Client: The target is an HTH-type transcriptional regulator from Methanosarcinaceae, possibly one domain of it: MNDIEKKIIDIGHEIFKGYGVDDATAQILSILNFESNEISMEELAERTGYSLASISLKIKNIEIFWSIKRIHKSGSRKTYLYMEKNLLDAFAIQIRNGFETELNIAKMKITPLIEEYKSEVTTQEQKTKLHTYENYLSEINKFEELIQQIYDQINRLKKNQV

The starting minibinder is: GEEEERERRRKIEELIEEGERVLEEFKELVRRKGGRVTPEEKAAAKRAMRRLFLEAADYVPSDNGDLLLELAHPFVKLMAQIVAL

In silico complex, binder last:
Amino acid sequence: MNDIEKKIIDIGHEIFKGYGVDDATAQILSILNFESNEISMEELAERTGYSLASISLKIKNIEIFWSIKRIHKSGSRKTYLYMEKNLLDAFAIQIRNGFETELNIAKMKITPLIEEYKSEVTTQEQKTKLHTYENYLSEINKFEELIQQIYDQINRLKKNQV
Amino acid sequence: GEEEERERRRKIEELIEEGERVLEEFKELVRRKGGRVTPEEKAAAKRAMRRLFLEAADYVPSDNGDLLLELAHPFVKLMAQIVAL
Repeated sequence: MNDIEKKIIDIGHEIFKGYGVDDATAQILSILNFESNEISMEELAERTGYSLASISLKIKNIEIFWSIKRIHKSGSRKTYLYMEKNLLDAFAIQIRNGFETELNIAKMKITPLIEEYKSEVTTQEQKTKLHTYENYLSEINKFEELIQQIYDQINRLKKNQV
Repeated sequence: GEEEERERRRKIEELIEEGERVLEEFKELVRRKGGRVTPEEKAAAKRAMRRLFLEAADYVPSDNGDLLLELAHPFVKLMAQIVAL
């Protein structure tokens, strides 16, 4: 590996450590950030010195938050990884995926169940549970509104990048 | 005026500090369980962080998108750490 390329990855390692993540995660993020092409999990393991199992577990934990795509190539059993590189798009995706992904699934699956439960409630204990469930939906809606406000502000910054 | 702005920033800082405590509690849980936290335990930490972020945002004036992004950054950093654990 070229000496300049190594220096760049080392600086990126320091940058990603600034998020407070563990050393291995920061190293993986730096390599993916500065790699122009997709890179296999096996190559990540070789370059970092971590086991393939350790790399796979860490990618599973962080891939949605950091917009790491899994790519399968014809004729290969290897999983390749590619990380989104536009910084403003990455920040918007981090906010959406880090705070919204769980909420979207819960809202789509839970909302119809809460409406069905509402039609069946008869006891005071059930009324209290219904209130808890409805408050959960209200929190989801408020958080989605917050995410949209942040996304709109990010988009204003992108317009000013002319 | 200036006093209201300073009070808003103080409230936001208090909520960011509470977010740091949520993260430290989750780290302690991870350490205590040898890294074997359940998806439900991780989701609970994420929910706690989400509630603090939403509460902090209530102190941001609707016309101050720059402050909104400023407060979002520390919460993104805190969430990045929960996610990675």

Where do they meet?

Consultant: Binder helices 2 and 3 cover a largely hydrophobic surface that includes the target's Phe65, Phe91, Ile95, Phe99, Phe143, Leu146 and Ile150. Around it lie the target's Glu102 and Glu139, and a stretch from Tyr19 to Asp22. Every structure and binding change here is computed, with no measurement to confirm it.

Client: In the first trial, is predicted binding diminished by L69K, K77E and A80M?

Consultant: Yes, greatly diminished. Originally, binder Leu69 rests against the target's Gln153 and Leu157, Lys77 against Tyr19, and Ala80 against Phe65. The variant has no reliable pose, so its contacts are unknown. Charge may be unwelcome beside the leucine, or methionine too bulky, but these effects cannot be separated.

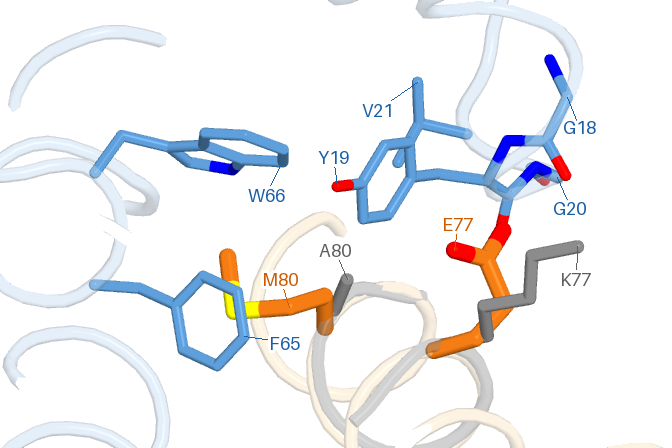
A80M and K77E overlaid on the earlier pose near target Tyr19, Phe65 and Trp66, with old side chains gray, new ones orange and target residues blue. The close-ups each come from a single predicted structure, whose polar contacts are dashed; some don't hold up in repeat predictions, and the text doesn't count them.

Client: Is the variant with L69N, H73F and V76Q a stronger binder than the best design so far?

Consultant: No, it is predicted to be much weaker, and cannot be placed with confidence. Binder His73 only grazes the target's Phe91, but Val76 nestles among Phe65, Phe91 and Ile95. Putting polar amides there and at binder position 69 plausibly spoils hydrophobic contact.

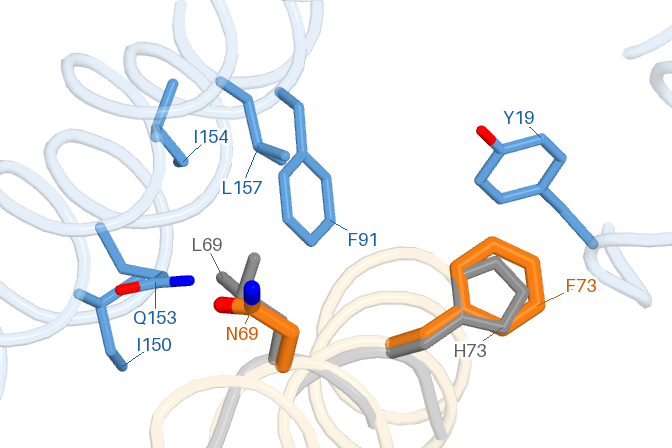
L69N and H73F superimposed on the earlier pose, with target Tyr19, Phe91, Gln153 and Leu157.

Client: Would K27R, R51K and A84S make the binder better?

Consultant: Probably not; predicted binding looks about unchanged. Binder Arg27 gains a hydrogen bond to the backbone of target Gly20, while Lys51 loses the arginine's salt bridge to target Glu139. Binder Ser84 touches target Val21, as alanine does. The gain and loss may cancel, or neither may matter much. None of these replacements is kept.

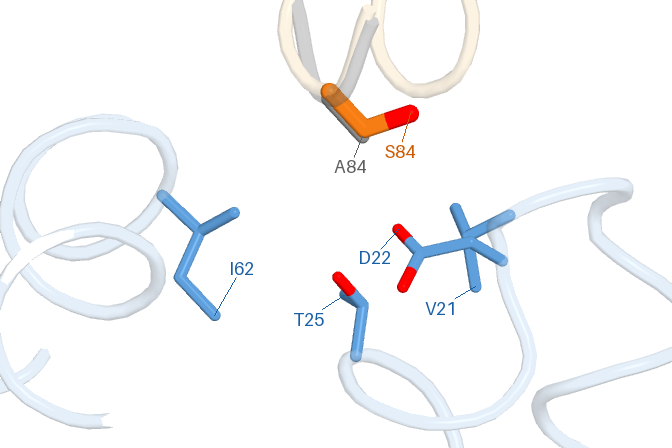
A84S beside target Val21, Asp22, Thr25 and Ile62.

Client: Would A57G help or hurt the interaction?

Consultant: It is predicted to help greatly, and this becomes the best design so far. Binder Ala57, in helix 2, leans on target Leu146, which glycine scarcely reaches. Yet other contacts appear: binder Arg50 with target Phe99, Phe53 with Ile95, and Leu54 with Glu139. Glycine usually costs helix stability, but removing the methyl group may let this helix settle more snugly against the target.

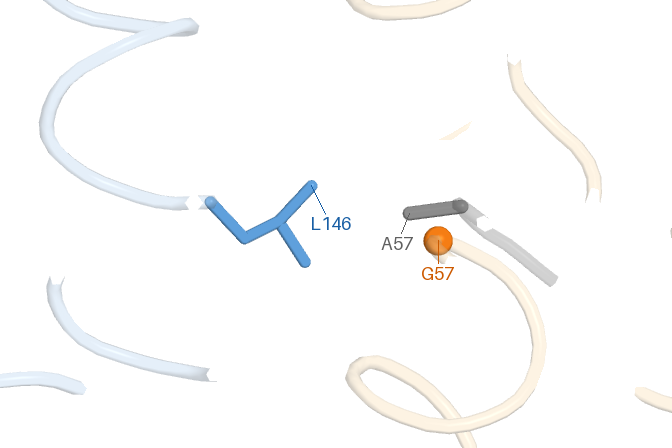
A57G next to target Leu146.

Client: Do R50M, F53M and L68E diminish predicted binding?

Consultant: Yes, severely, and no dependable pose emerges. Before the change, binder Arg50 lies along target Phe99, Leu103 and Phe143 and pairs with Glu102, a salt bridge methionine cannot make. Binder Phe53 sits amid hydrophobic side chains, and Leu68 meets target Leu146, Gln149 and Ile150. Losing the bridge, losing the ring or burying an acid could each be costly.

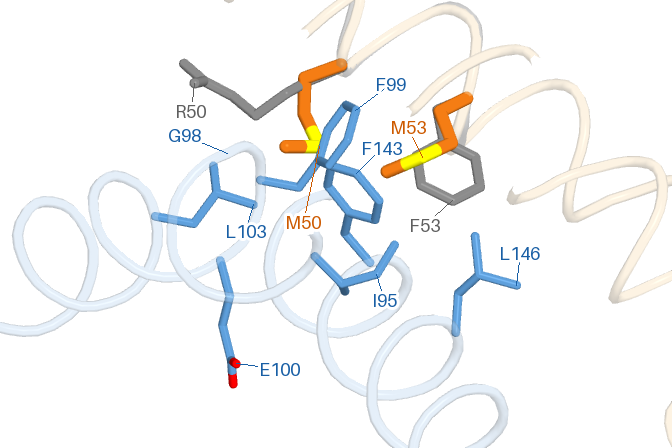
R50M and F53M overlaid on the earlier pose, with target Phe99, Leu103, Phe143 and Leu146.

Client: Is the V37I, P74A and V83Y variant stronger than the best design so far?

Consultant: Yes, it is predicted to be stronger, and all three carry forward. Binder Val83 touches only target Phe65; tyrosine also covers Gly98 and hydrogen-bonds to the backbone of Asn97. Elsewhere, binder Arg50 bonds to the target's Gly98 backbone, Asp66 pairs with Arg156, and Ala72 meets Ile150. Binder positions 37 and 74 have no lasting target contact, although removing proline could steady helix 3, so tyrosine cannot take sole credit.

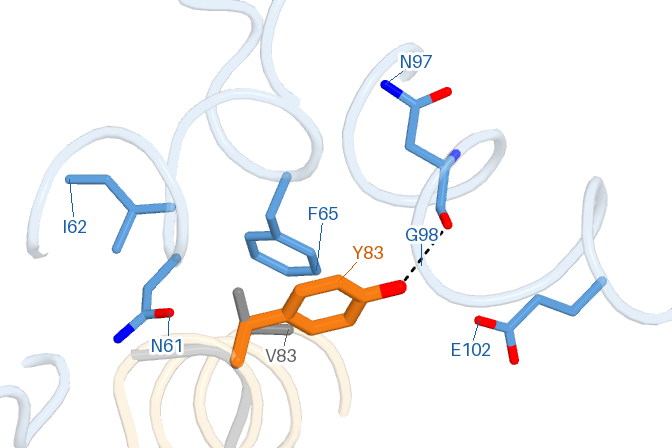
V83Y with target Phe65, Asn97 and Gly98.

Client: Would E17R, M49L and L85W improve the binder?

Consultant: Probably, yes; predicted binding improves, and this is now the best design so far. At the binder's tip, Leu85 just brushes target Asn61, whereas the broad tryptophan ring lies against Asp22. Binder Lys27 gains a hydrogen bond to the target's Gly20 backbone, while Arg50 loses its bond to Gly98. Tryptophan is the visible candidate, but binder positions 17 and 49, which stay clear of the target, could act indirectly.

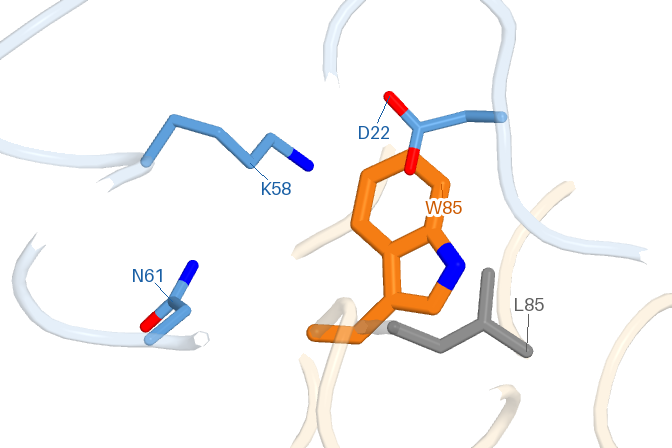
L85W near target Asp22, Lys58 and Asn61.

Client: Would L54H, K77V and Y83F help or hurt?

Consultant: They are predicted to hurt badly, leaving the pose uncertain. Binder Leu54 normally fits against target Glu139, Lys142 and Phe143, and histidine is more polar. Valine at binder position 77 may fall short of target Tyr19, and Phe83 lacks the hydroxyl to bond with target Asn97. Any of these could contribute.

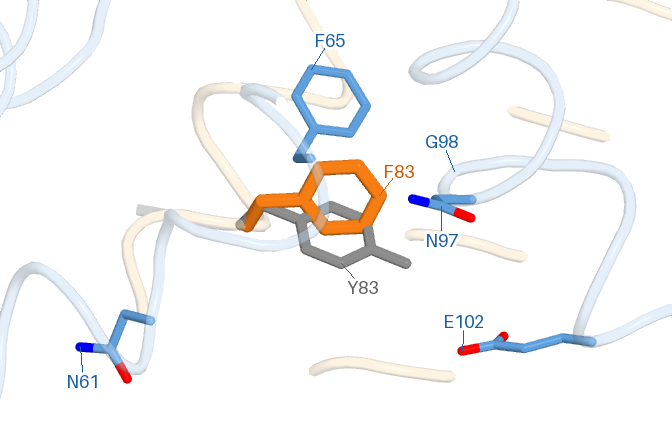
Y83F superimposed on the earlier pose, with target Phe65, Asn97 and Gly98.

Client: Is predicted binding diminished with L68I, A84S and W85L?

Consultant: Yes, diminished. Binder Ile68 adds target Leu146 and Gln153 to leucine's contacts. However, Ser84 lacks alanine's backbone hydrogen bond to target Lys58, Leu85 gives up target Asp22, and Lys27 lets go of target Gly20. This fits a useful role for tryptophan without isolating it.

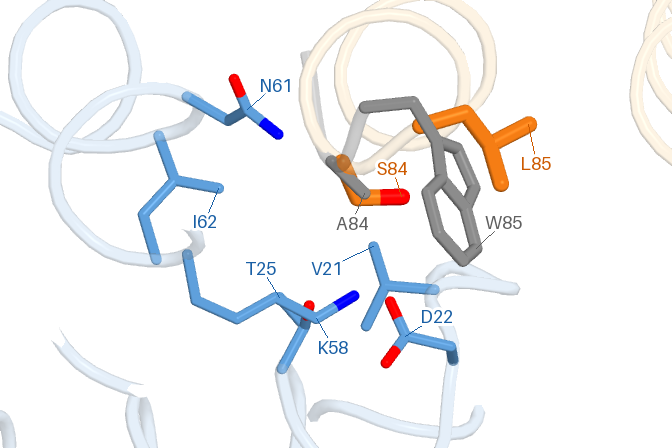
A84S and W85L with target Val21, Asp22, Lys58 and Asn61.

Client: Is the K46I variant a stronger binder than the best design so far?

Consultant: No, it is predicted to be far weaker. Binder Lys46, in helix 2, forms a salt bridge with target Glu102; isoleucine only skims that residue and Gly98. Binder Lys27 also loses target Gly20, and Ala72 loses Phe91. Since this replacement stands alone, it suggests that the charge pair helps hold the wider interface in place.

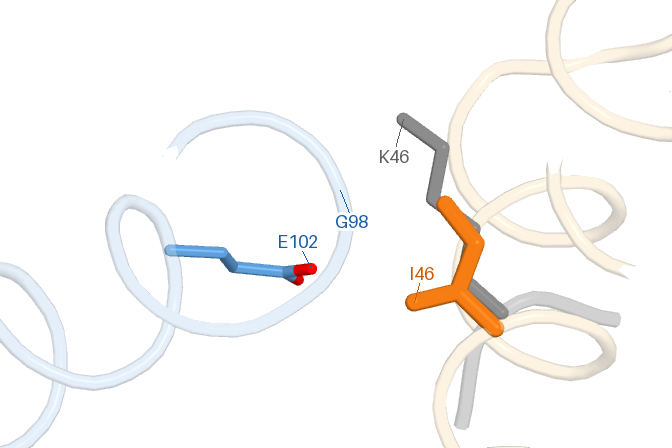
K46I beside target Gly98 and Glu102.

Client: Would H73F, F75Y and Y83S make a better binder?

Consultant: Probably not; predicted binding looks worse. Binder Phe73 adds target Tyr19 to histidine's contact with Phe91, and Tyr75 meets target Phe99 more fully than phenylalanine does. But Ser83 keeps only target Phe65, losing Gly98 and the Asn97 hydrogen bond, and binder Ala84 slips off target Val21. Serine has a hydroxyl, yet apparently lacks tyrosine's reach.

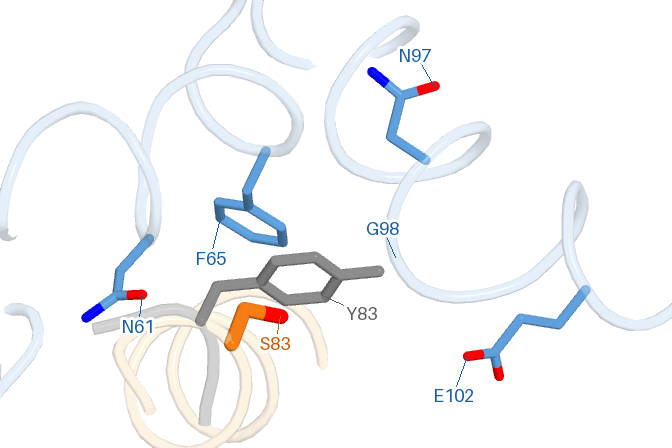
Y83S with target Phe65, Asn97 and Gly98.

Client: Would L68Y, A84Q and W85G help or hurt binding?

Consultant: Hurt, according to the prediction. Binder Tyr68 adds target Leu146, and Gln84 trades alanine's backbone bond to target Lys58 for a hydrogen bond to the Asp22 backbone. Binder Gly85 makes only glancing contacts where tryptophan rests on Asp22, and Val76 loses target Ile95. The additions seem not to make up for the losses.

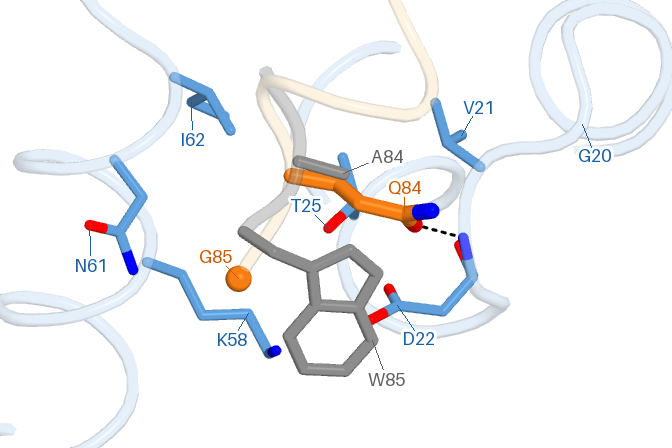
A84Q and W85G near target Val21, Asp22, Lys58 and Asn61.

Client: Do F53L, L54M and A72V diminish predicted binding?

Consultant: Yes, they do. Binder Leu53 keeps target Phe99 and Phe143 but misses Leu146 and Ile150, which phenylalanine reaches. Binder Met54 loses target Lys142, while Val72 gains target Ile95 and Val76 loses it. All three replacements remain hydrophobic, so size and shape probably matter here.

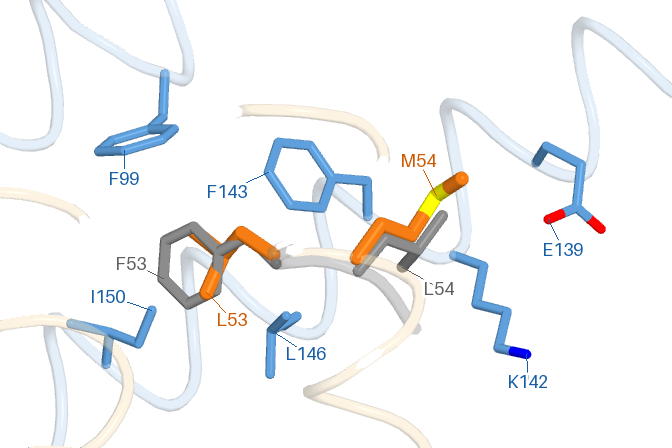
F53L and L54M with target Phe99, Lys142, Phe143, Leu146 and Ile150.

Client: Is the Q81E variant stronger than the best design so far?

Consultant: No, it is predicted to be much weaker. Binder Gln81, in helix 3, lies against target Tyr19 and Gly20 and hydrogen-bonds to the Tyr19 backbone. Glutamate keeps no lasting contact, the binder shifts, and its Arg50 loses target Phe99 and Glu102. The two side chains are similar in shape, but glutamate is charged and cannot donate a hydrogen bond, which likely explains the loss.

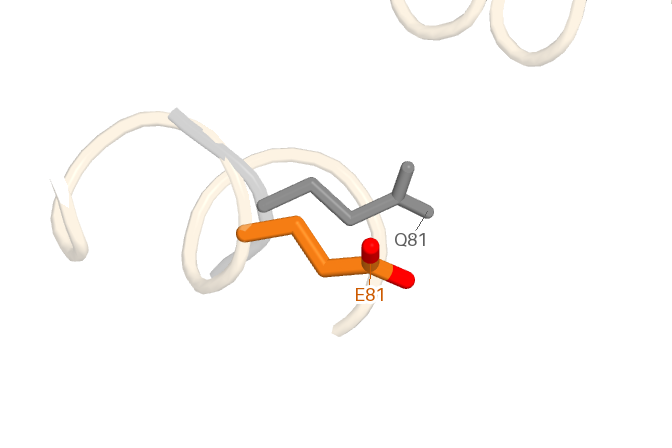
Q81E with the old binder overlaid on the new pose, and no target residue near enough to draw.

Client: Would L68T, M79A and A80E make the binder better?

Consultant: Probably not; predicted binding looks far worse. Binder Thr68 gains a hydrogen bond to target Gln149, but Ala79 keeps only target Phe99, losing methionine's contacts with Phe65 and Gly98. Binder Glu80, like alanine, sits against target Phe65 and Trp66. A cavity alongside a charge pressed against aromatic rings could well outweigh the new bond.

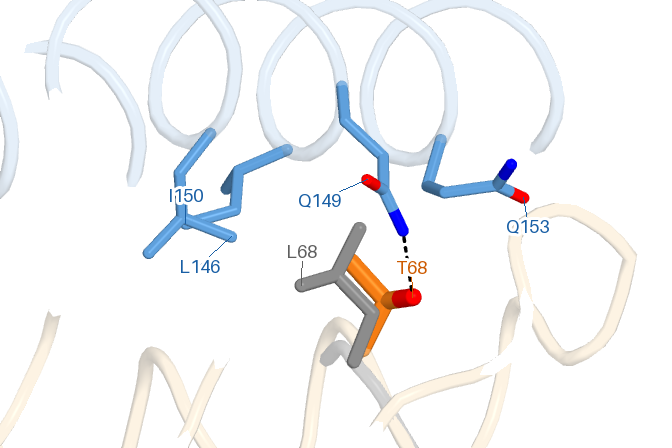
L68T with target Leu146, Gln149, Ile150 and Gln153.

Client: Which design is best overall?

Consultant: The one carrying E17R, V37I, M49L, A57G, P74A, V83Y and L85W. It has a confidently modelled interface and is predicted to bind far better than the start: GEEEERERRRKIEELIREGERVLEEFKELVRRKGGRITPEEKAAAKRALRRLFLEAGDYVPSDNGDLLLELAHAFVKLMAQIYAW

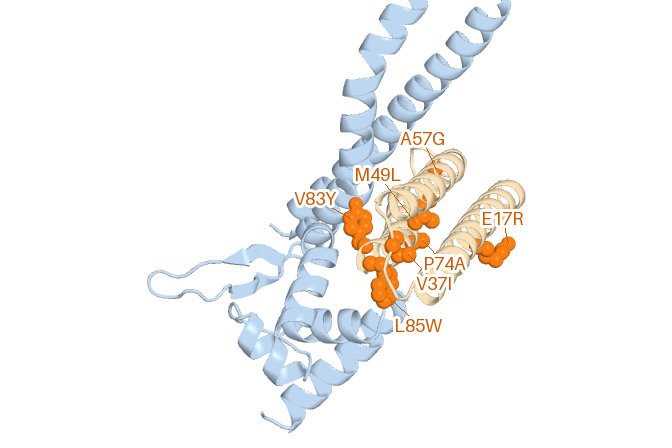
The final complex, with the target pale blue, the binder pale orange and side chains that differ from the start as orange spheres.

Client: What does this target want from a binder?

Consultant: The clearest preferences in the predictions come from single replacements in the binder: glycine at 57 beside target Leu146, positively charged Lys46 opposite Glu102, and the neutral amide of Gln81 at the Tyr19 backbone.

Less directly, from grouped replacements, they favor a close-fitting hydrophobic core of binder Phe53, Leu54, Leu68, Leu69, Val76, Met79 and a small Ala80, with Arg50 supplying both a long chain and a charge. At the binder's end they favor large aromatics: Tyr83 reaching the target's Asn97 backbone, and Trp85 against its Asp22.

The predictions argue against putting polar or charged groups into that core, shrinking its large side chains, removing the charge at binder position 46 or placing an acid at 81. An extra local contact is worth little if the surrounding fit suffers.